Editing a nanobody against an Hpt domain

The target is an Hpt domain-containing protein from Methylophaga sp.

Target sequence: MEKIMDNKMLFDKAQLLGRVDNDTVLVEQLMSLYIKQLSQMIESLKEALVLEDKRQVLSLAHKIKGSSVTICCQLISQKAAEIENHLINDNFNVAFIKDFISQIEHDARQFSSLLKDN

Starting nanobody, numbered sequentially along the chain: QVQLVESGGGLVQAGGSLRLSCAASGFTSGDLSWWWYRQAPGKEREWVAAILVFLDGPWYADSVKGRFTISRDNAKNTVYLQMNSLKPEDTAVYYCNVLRYDYGSDPENYWGQGTQVTVSA

Folding the sequences together gives this model.
């Protein structure tokens, strides 16, 4: 039960399919594009954090949030929103941000396993 | 406040072309994902095309690939649907849908009122 709900929070494939009339080939193309771009954004986000570039950290968190909502990845979107809201409220706790980046990385690996799933 | 206005629909003979526009107004900020849907009388609404924020594209339903082209003008907050080689089965009300992403907010979903496209044999 919780595993099924966690999978839908990670990636609600049925919702995305519903938006594009059950075009499974298109959905798999979107999934492949998303994970490629997400990986690049995560690496850029880590670099921005090392440089303490607050504006870039905020911008990347916002992009991860938006792309994740679009692809119906609510869990990743919520975690990116935590980083975004932290910065909007004039906070810059590096440990807090690192923790959410790590959580997003974990979810990205879980998402990648869905692409290799048959 | 926030409004989506579709325009450019009309009556055209098969093989003809139309250009639809969807203009978004009332936004102060935010990034937009743009979707076109259509609904013929007595049928389910079906997806046509999309431009998705922060994802490449554009993306098309198989039934319109090669005939329709979606494009956007970010400065005007407007999306276009160029429809070529129109067929009678393209007859429908065409709806614009926008998913808006703003800093510190949940995403917001907006629908236009639709524009009629009629393709005569």

Every structure and binding outcome here is computed, not measured.

Problem. The starting nanobody is the current lead. What follows from W to Y at position 35 (CDR1), L to S at 52 (CDR2) and Y to D at 101 (CDR3)?

Solution. Predicted binding is much weaker. The smaller residues at 35 and 52 give up most of their packing against target R19 and T70. D101 gains a salt bridge to target K65 but loses tyrosine's packing on G66 and V69, suggesting that the charge pair cannot repay the lost nonpolar contact.

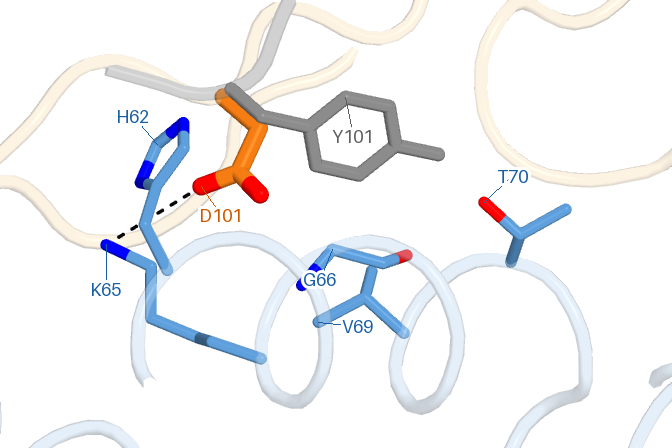
Y to D at position 101 near target K65, G66 and V69, with the old side chain gray, the new one orange and target residues blue. These views use one predicted model apiece and draw its polar contacts as dashes; the text goes by what most predictions agree on, which may be fewer bonds.

Problem. In CDR3, what comes of L to Y at position 99, Y to I at 103 and G to P at 104?

Solution. The variant scores level with the lead. Position 103 stops packing against target L58, H62 and E84, and 104 loses its backbone hydrogen bond to E84. Y99 newly packs and hydrogen-bonds with target R19, which may compensate.

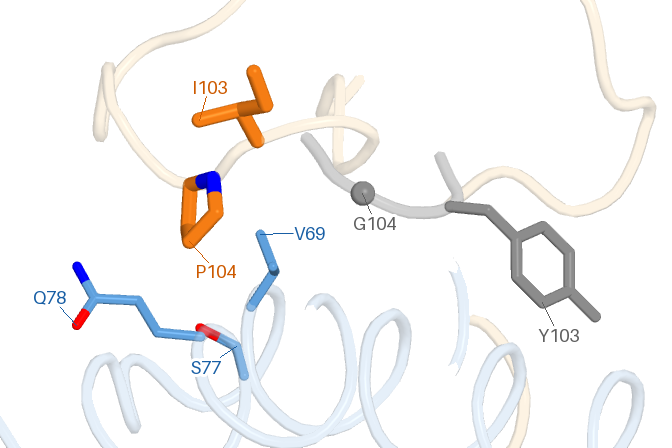
Y to I at position 103 and G to P at 104 near target V69, S77 and Q78, with the old binder laid onto the new pose.

Problem. How does the lead respond to S to N at position 33 (CDR1), L to T at 55 (CDR2) and P to A at 107 (CDR3)?

Solution. Predicted binding is about unchanged. N33 hydrogen-bonds to target T70, and A107 keeps proline's contact with V69. Residue 55 retains only target L33, but the binder's F54 moves onto Y34 and T70, perhaps covering for the leucine.

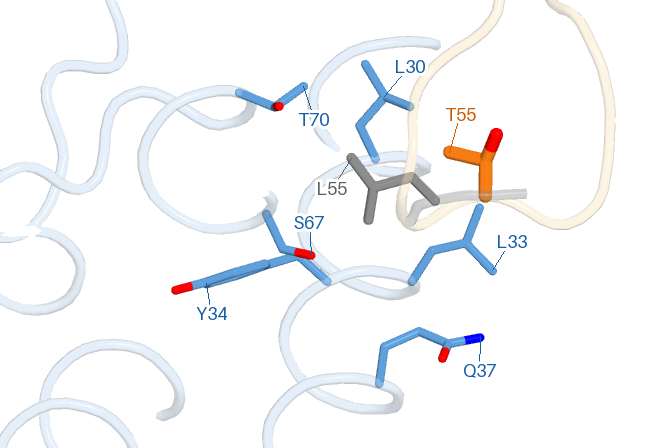
L to T at position 55 near target L33, Y34 and T70.

Problem. What about S to R at position 33 with P to V at 107?

Solution. This pair scores far below the lead. R33 hydrogen-bonds to target G66 and T70, but the binder's Y101 loses its bond to T70, and V107 leaves target V69. The long arginine may crowd this patch, or branched valine may reshape the loop.

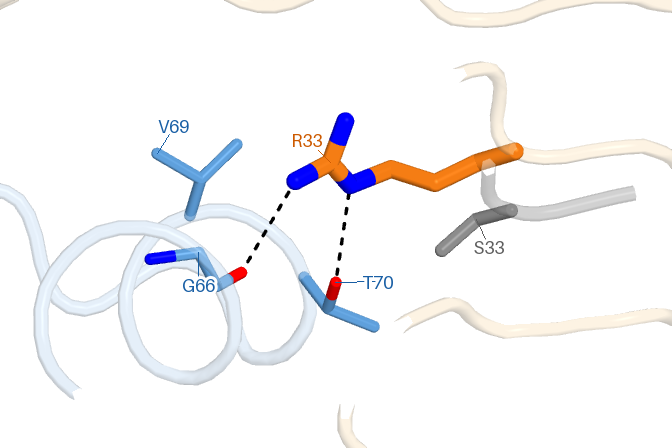
S to R at position 33 near target G66, V69 and T70.

Problem. Take D to Q at position 31 (CDR1), L to H at 55 and G to Q at 104. What results?

Solution. Predicted binding is weaker. Hydrogen bonds from 31 to target H62 and from 104 to E84 disappear, and H55 keeps only Y34 of leucine's partners. The binder's S105 also loses its backbone bond to target K65, so the cost may be cumulative.

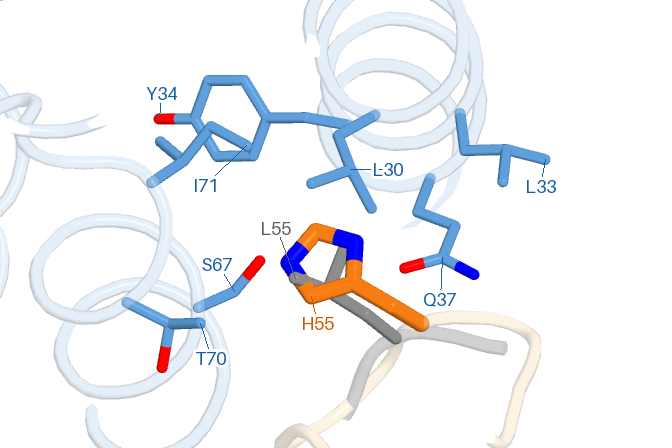
L to H at position 55 near target L33, Y34, S67 and T70.

Problem. How does L to S at position 55 fare alongside Y to W at 103?

Solution. The step scores about even. W103 still lies against target H62 and E84 and trades L58 for I88, as suits another aromatic ring. S55 only grazes target L33, so leucine's packing appears dispensable in this combination.

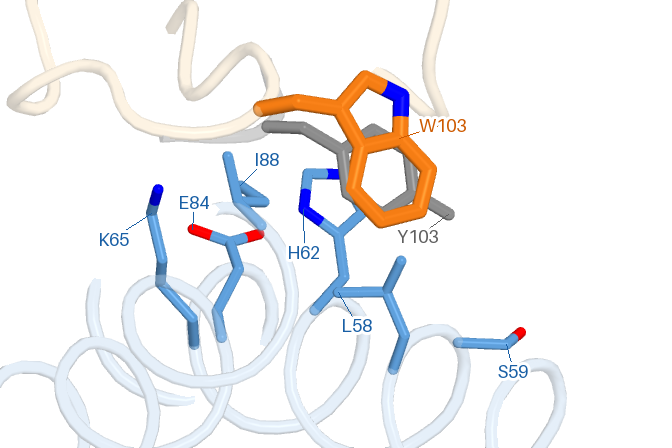
Y to W at position 103 near target L58, H62, E84 and I88.

Problem. What is the effect of D to W at position 31, Y to R at 101 and D to N at 102 (CDR3)?

Solution. Predicted binding is far weaker, and the binder cannot be placed reliably, so no new contacts can be read. One possible cause is again putting a charge where a ring covered target G66 and V69.

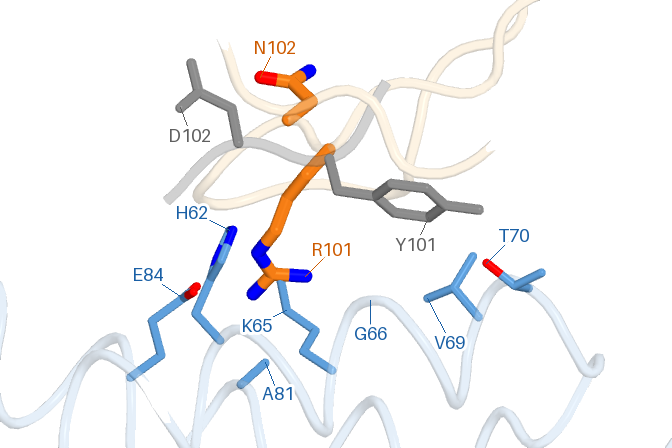
Y to R at position 101 and D to N at 102 near target K65, G66 and V69, with the variant laid onto the earlier pose.

Problem. Within CDR3, what do D to R at position 102 and S to R at 105 do?

Solution. The pair scores above the lead, and both edits carry forward. Both positions keep their backbone hydrogen bonds to target K65, which need no particular side chain. In CDR2, L55 adds target I71 and D56 adds a backbone bond to Q37. The arginines make no new contacts, so the gain has no clear local explanation.

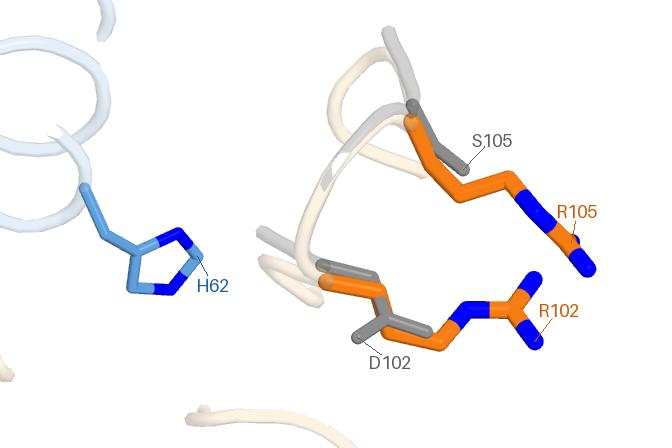
D to R at position 102 and S to R at 105, shown with target H62.

Problem. On this lead, what follows from L to R at position 52 and P to I at 107?

Solution. Predicted binding becomes much weaker. The edited residues lose target T70 and V69 respectively, the pose shifts, and the binder's F54 leaves target H62, K63 and G66. As with valine, a branched residue at 107 may fit poorly, though the new charge at 52 could also be responsible.

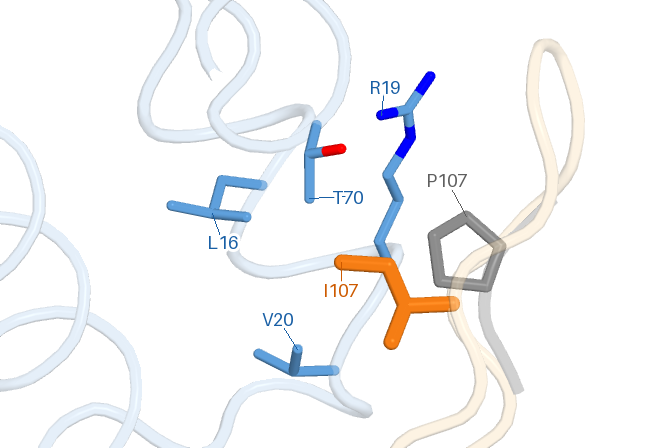
P to I at position 107 near target R19, V20 and T70, with the old binder laid onto the new pose.

Problem. In CDR2, how do L to I at position 52 and F to Y at 54 compare?

Solution. They score below the lead. I52 still touches target T70, but Y54 loses H62 and the backbone bond to Q37. The binder's L55 also lets go of target S67, T70 and I71. Even these conservative edits seem to reseat the loop.

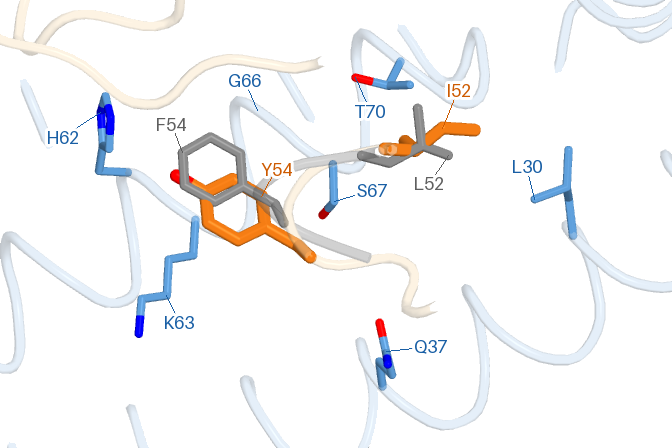
F to Y at position 54 and L to I at 52 near target Q37, H62, G66 and T70.

Problem. What comes of D to G at position 31, L to A at 52 and Y to F at 101?

Solution. Predicted binding holds steady. Hydrogen bonds from 31 to target H62 and from 101 to T70 vanish, and A52 only brushes T70. F101 still covers target G66 and V69, suggesting that the ring matters more than its hydroxyl.

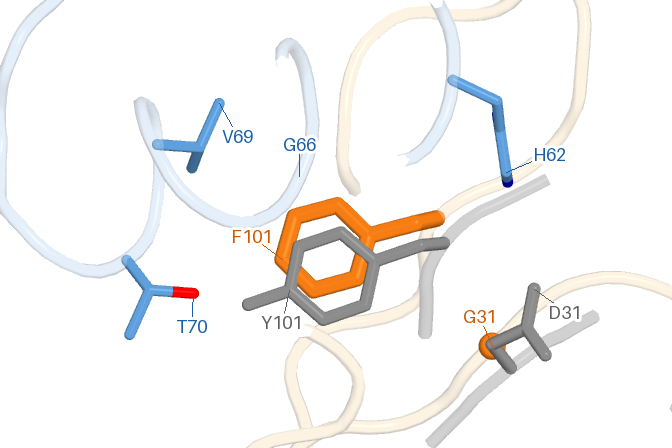
Y to F at position 101 and D to G at 31 near target H62, G66, V69 and T70.

Problem. How does W to R at position 35 fare with Y to H at 103?

Solution. The variant scores far below the lead and has no trustworthy pose. W35 had packed against target R19 and V20, where an arginine would bring like charges together. That is a plausible cause, but the histidine's share is unknown.

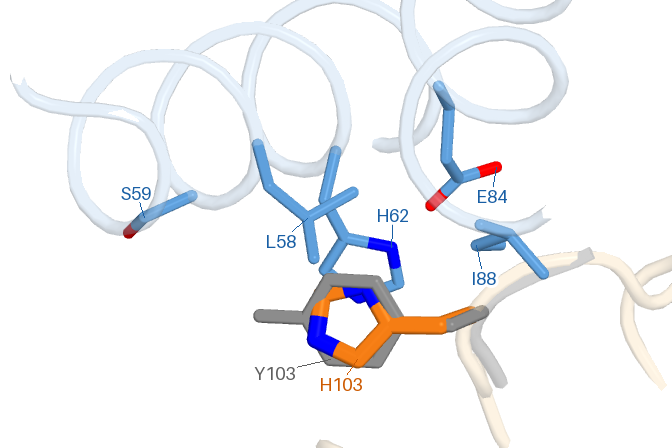
Y to H at position 103 near target L58, H62 and E84.

Problem. What results from D to S at position 31, D to S at 56 (CDR2) and Y to D at 103?

Solution. Predicted binding is much weaker. S31 only skims target H62, while S56 adds a hydrogen bond to Q37. D103 swaps ring packing for a salt bridge to target K65 but sits near the like-charged E84. Repulsion may unsettle CDR3, where Y101 loses target G66 and T70 and R102 loses K65.

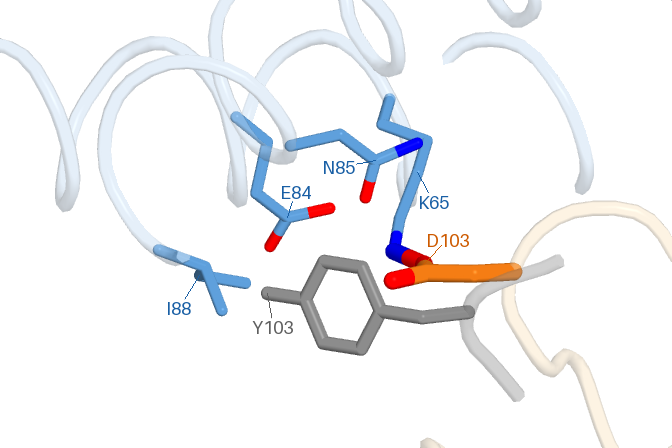
Y to D at position 103 near target K65, E84 and I88, with the old binder laid onto the new pose.

Problem. What about Y to F at position 101 with Y to P at 103?

Solution. This step scores on a par with the lead. F101 preserves the packing on target G66 and V69, and P103 still rests against H62 and E84. A compact nonpolar residue can apparently stand in for the aromatic ring at 103.

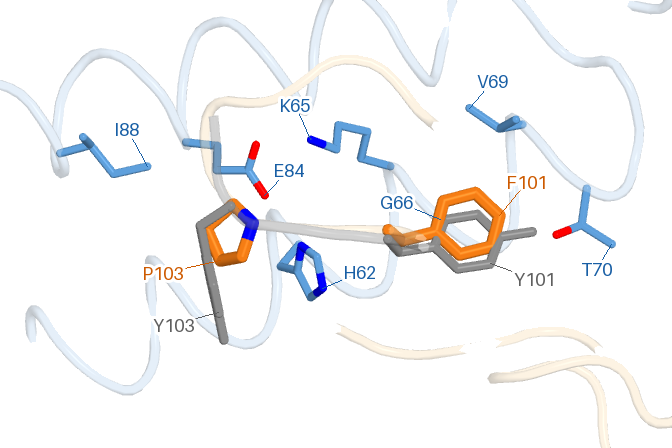
Y to P at position 103 and Y to F at 101 near target H62, G66, V69 and E84.

Problem. What follows from S to N at position 33, Y to F at 101 and N to E at 109 (CDR3)?

Solution. Predicted binding is stronger, and all three edits join the current lead. F101 keeps target G66 and V69 covered, while N33 supplies a hydrogen bond to T70 in place of tyrosine's. Position 109 has no lasting contact before or after. The handover at T70 may help, but no edit is tested alone.

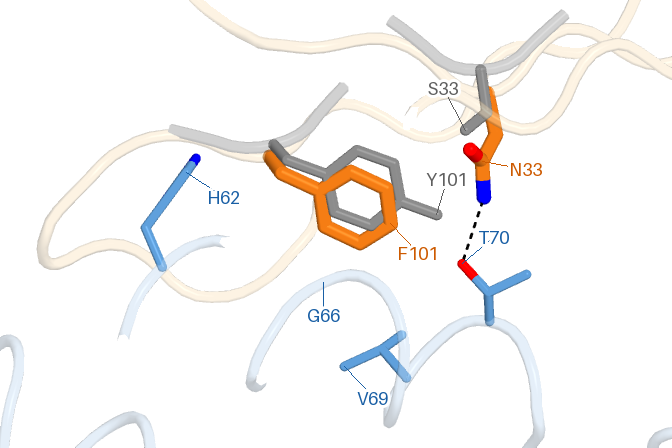
Y to F at position 101 and S to N at 33 near target G66, V69 and T70.

Problem. How does this lead respond to L to N at position 55, L to V at 99 and G to A at 104?

Solution. Predicted binding stays much the same. N55 gives up target L33, Y34 and T70, and 99 remains marginal. A104 keeps the backbone bond to target E84 and adds I88, while the binder's Y37 and N97 gain hydrogen bonds to target R19, possibly balancing the loss.

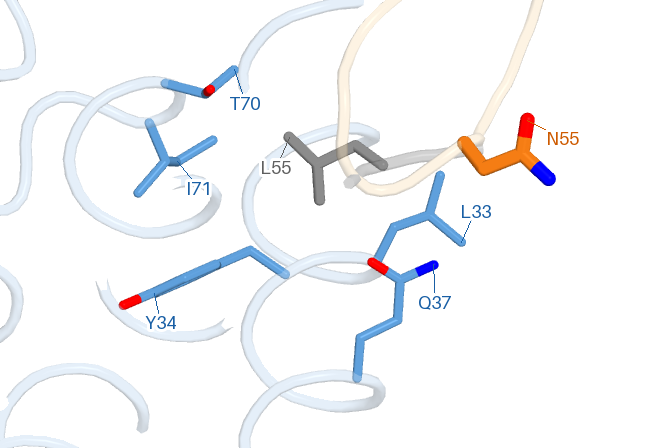
L to N at position 55 near target L33, Y34 and T70.

Problem. What is the effect of N to K at position 33 and F to W at 54?

Solution. The pair scores far below the lead. K33 touches target T70 without hydrogen-bonding to it, and W54 keeps most of phenylalanine's contacts but loses S67. These modest losses do not explain so large a drop, though both larger side chains may crowd the target helix.

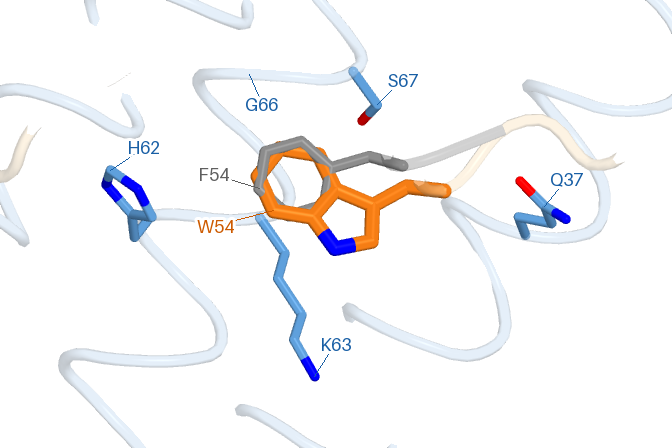
F to W at position 54 near target H62, K63, G66 and S67.

Problem. In CDR3, what comes of F to Y at position 101, Y to S at 103 and D to N at 106?

Solution. Predicted binding is weaker. Y101 regains its hydrogen bond to target T70, and 106 stays clear of the target. S103 hydrogen-bonds to target H62 and E84 but abandons L58 and I88, and the binder's F54 loses H62 and Q37. The added polar contacts seem a poor substitute for packing.

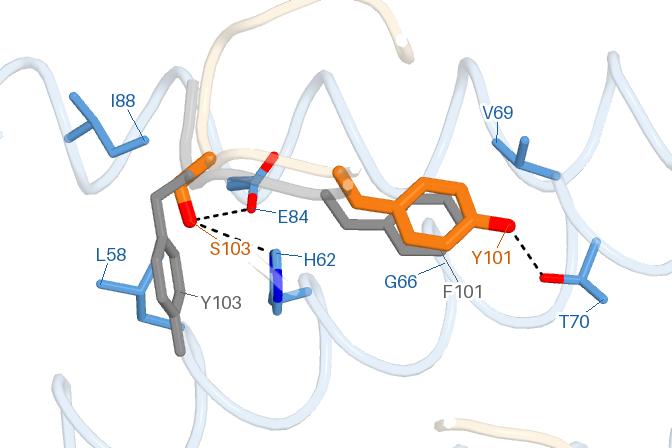
Y to S at position 103 and F to Y at 101 near target L58, H62, T70, E84 and I88.

The best design overall is the current lead, which scores far above the start and has a confidently predicted interface. It carries S to N at position 33, Y to F at 101, D to R at 102, S to R at 105 and N to E at 109.

Final sequence: QVQLVESGGGLVQAGGSLRLSCAASGFTSGDLNWWWYRQAPGKEREWVAAILVFLDGPWYADSVKGRFTISRDNAKNTVYLQMNSLKPEDTAVYYCNVLRFRYGRDPEEYWGQGTQVTVSA

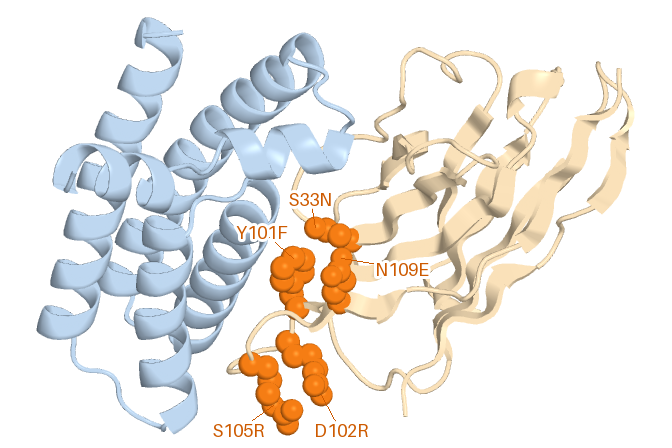
The final complex, with the target pale blue, the binder pale orange and side chains that differ from the start as orange spheres.

Because edits always come in groups, advice on single positions is inference. The predictions favor nonpolar cover on the target helix running from H62 to T70: binder F54 against H62, K63, G66 and S67, and F or Y at 101 over G66 and V69. Beside them, they favor N33 hydrogen-bonding to target T70, L or A at 52, and P or A at 107. Binder 103, near target L58, H62, E84 and I88, does best as Y, W or a nonpolar residue. Arginines suit 102 and 105, whose backbones hold target K65. Binder W35 is best kept against target R19, while the unedited W47 and W59 cover the patch around target L26. Positions 31 and 55 are more forgiving.

The predictions disfavor combinations with a charge at binder 101, long basic residues at 33 or 52, D, H or S at 103, branched residues at 107, or replacements for W35 or F54. A new salt bridge or hydrogen bond is no assurance of stronger predicted binding when it displaces packing.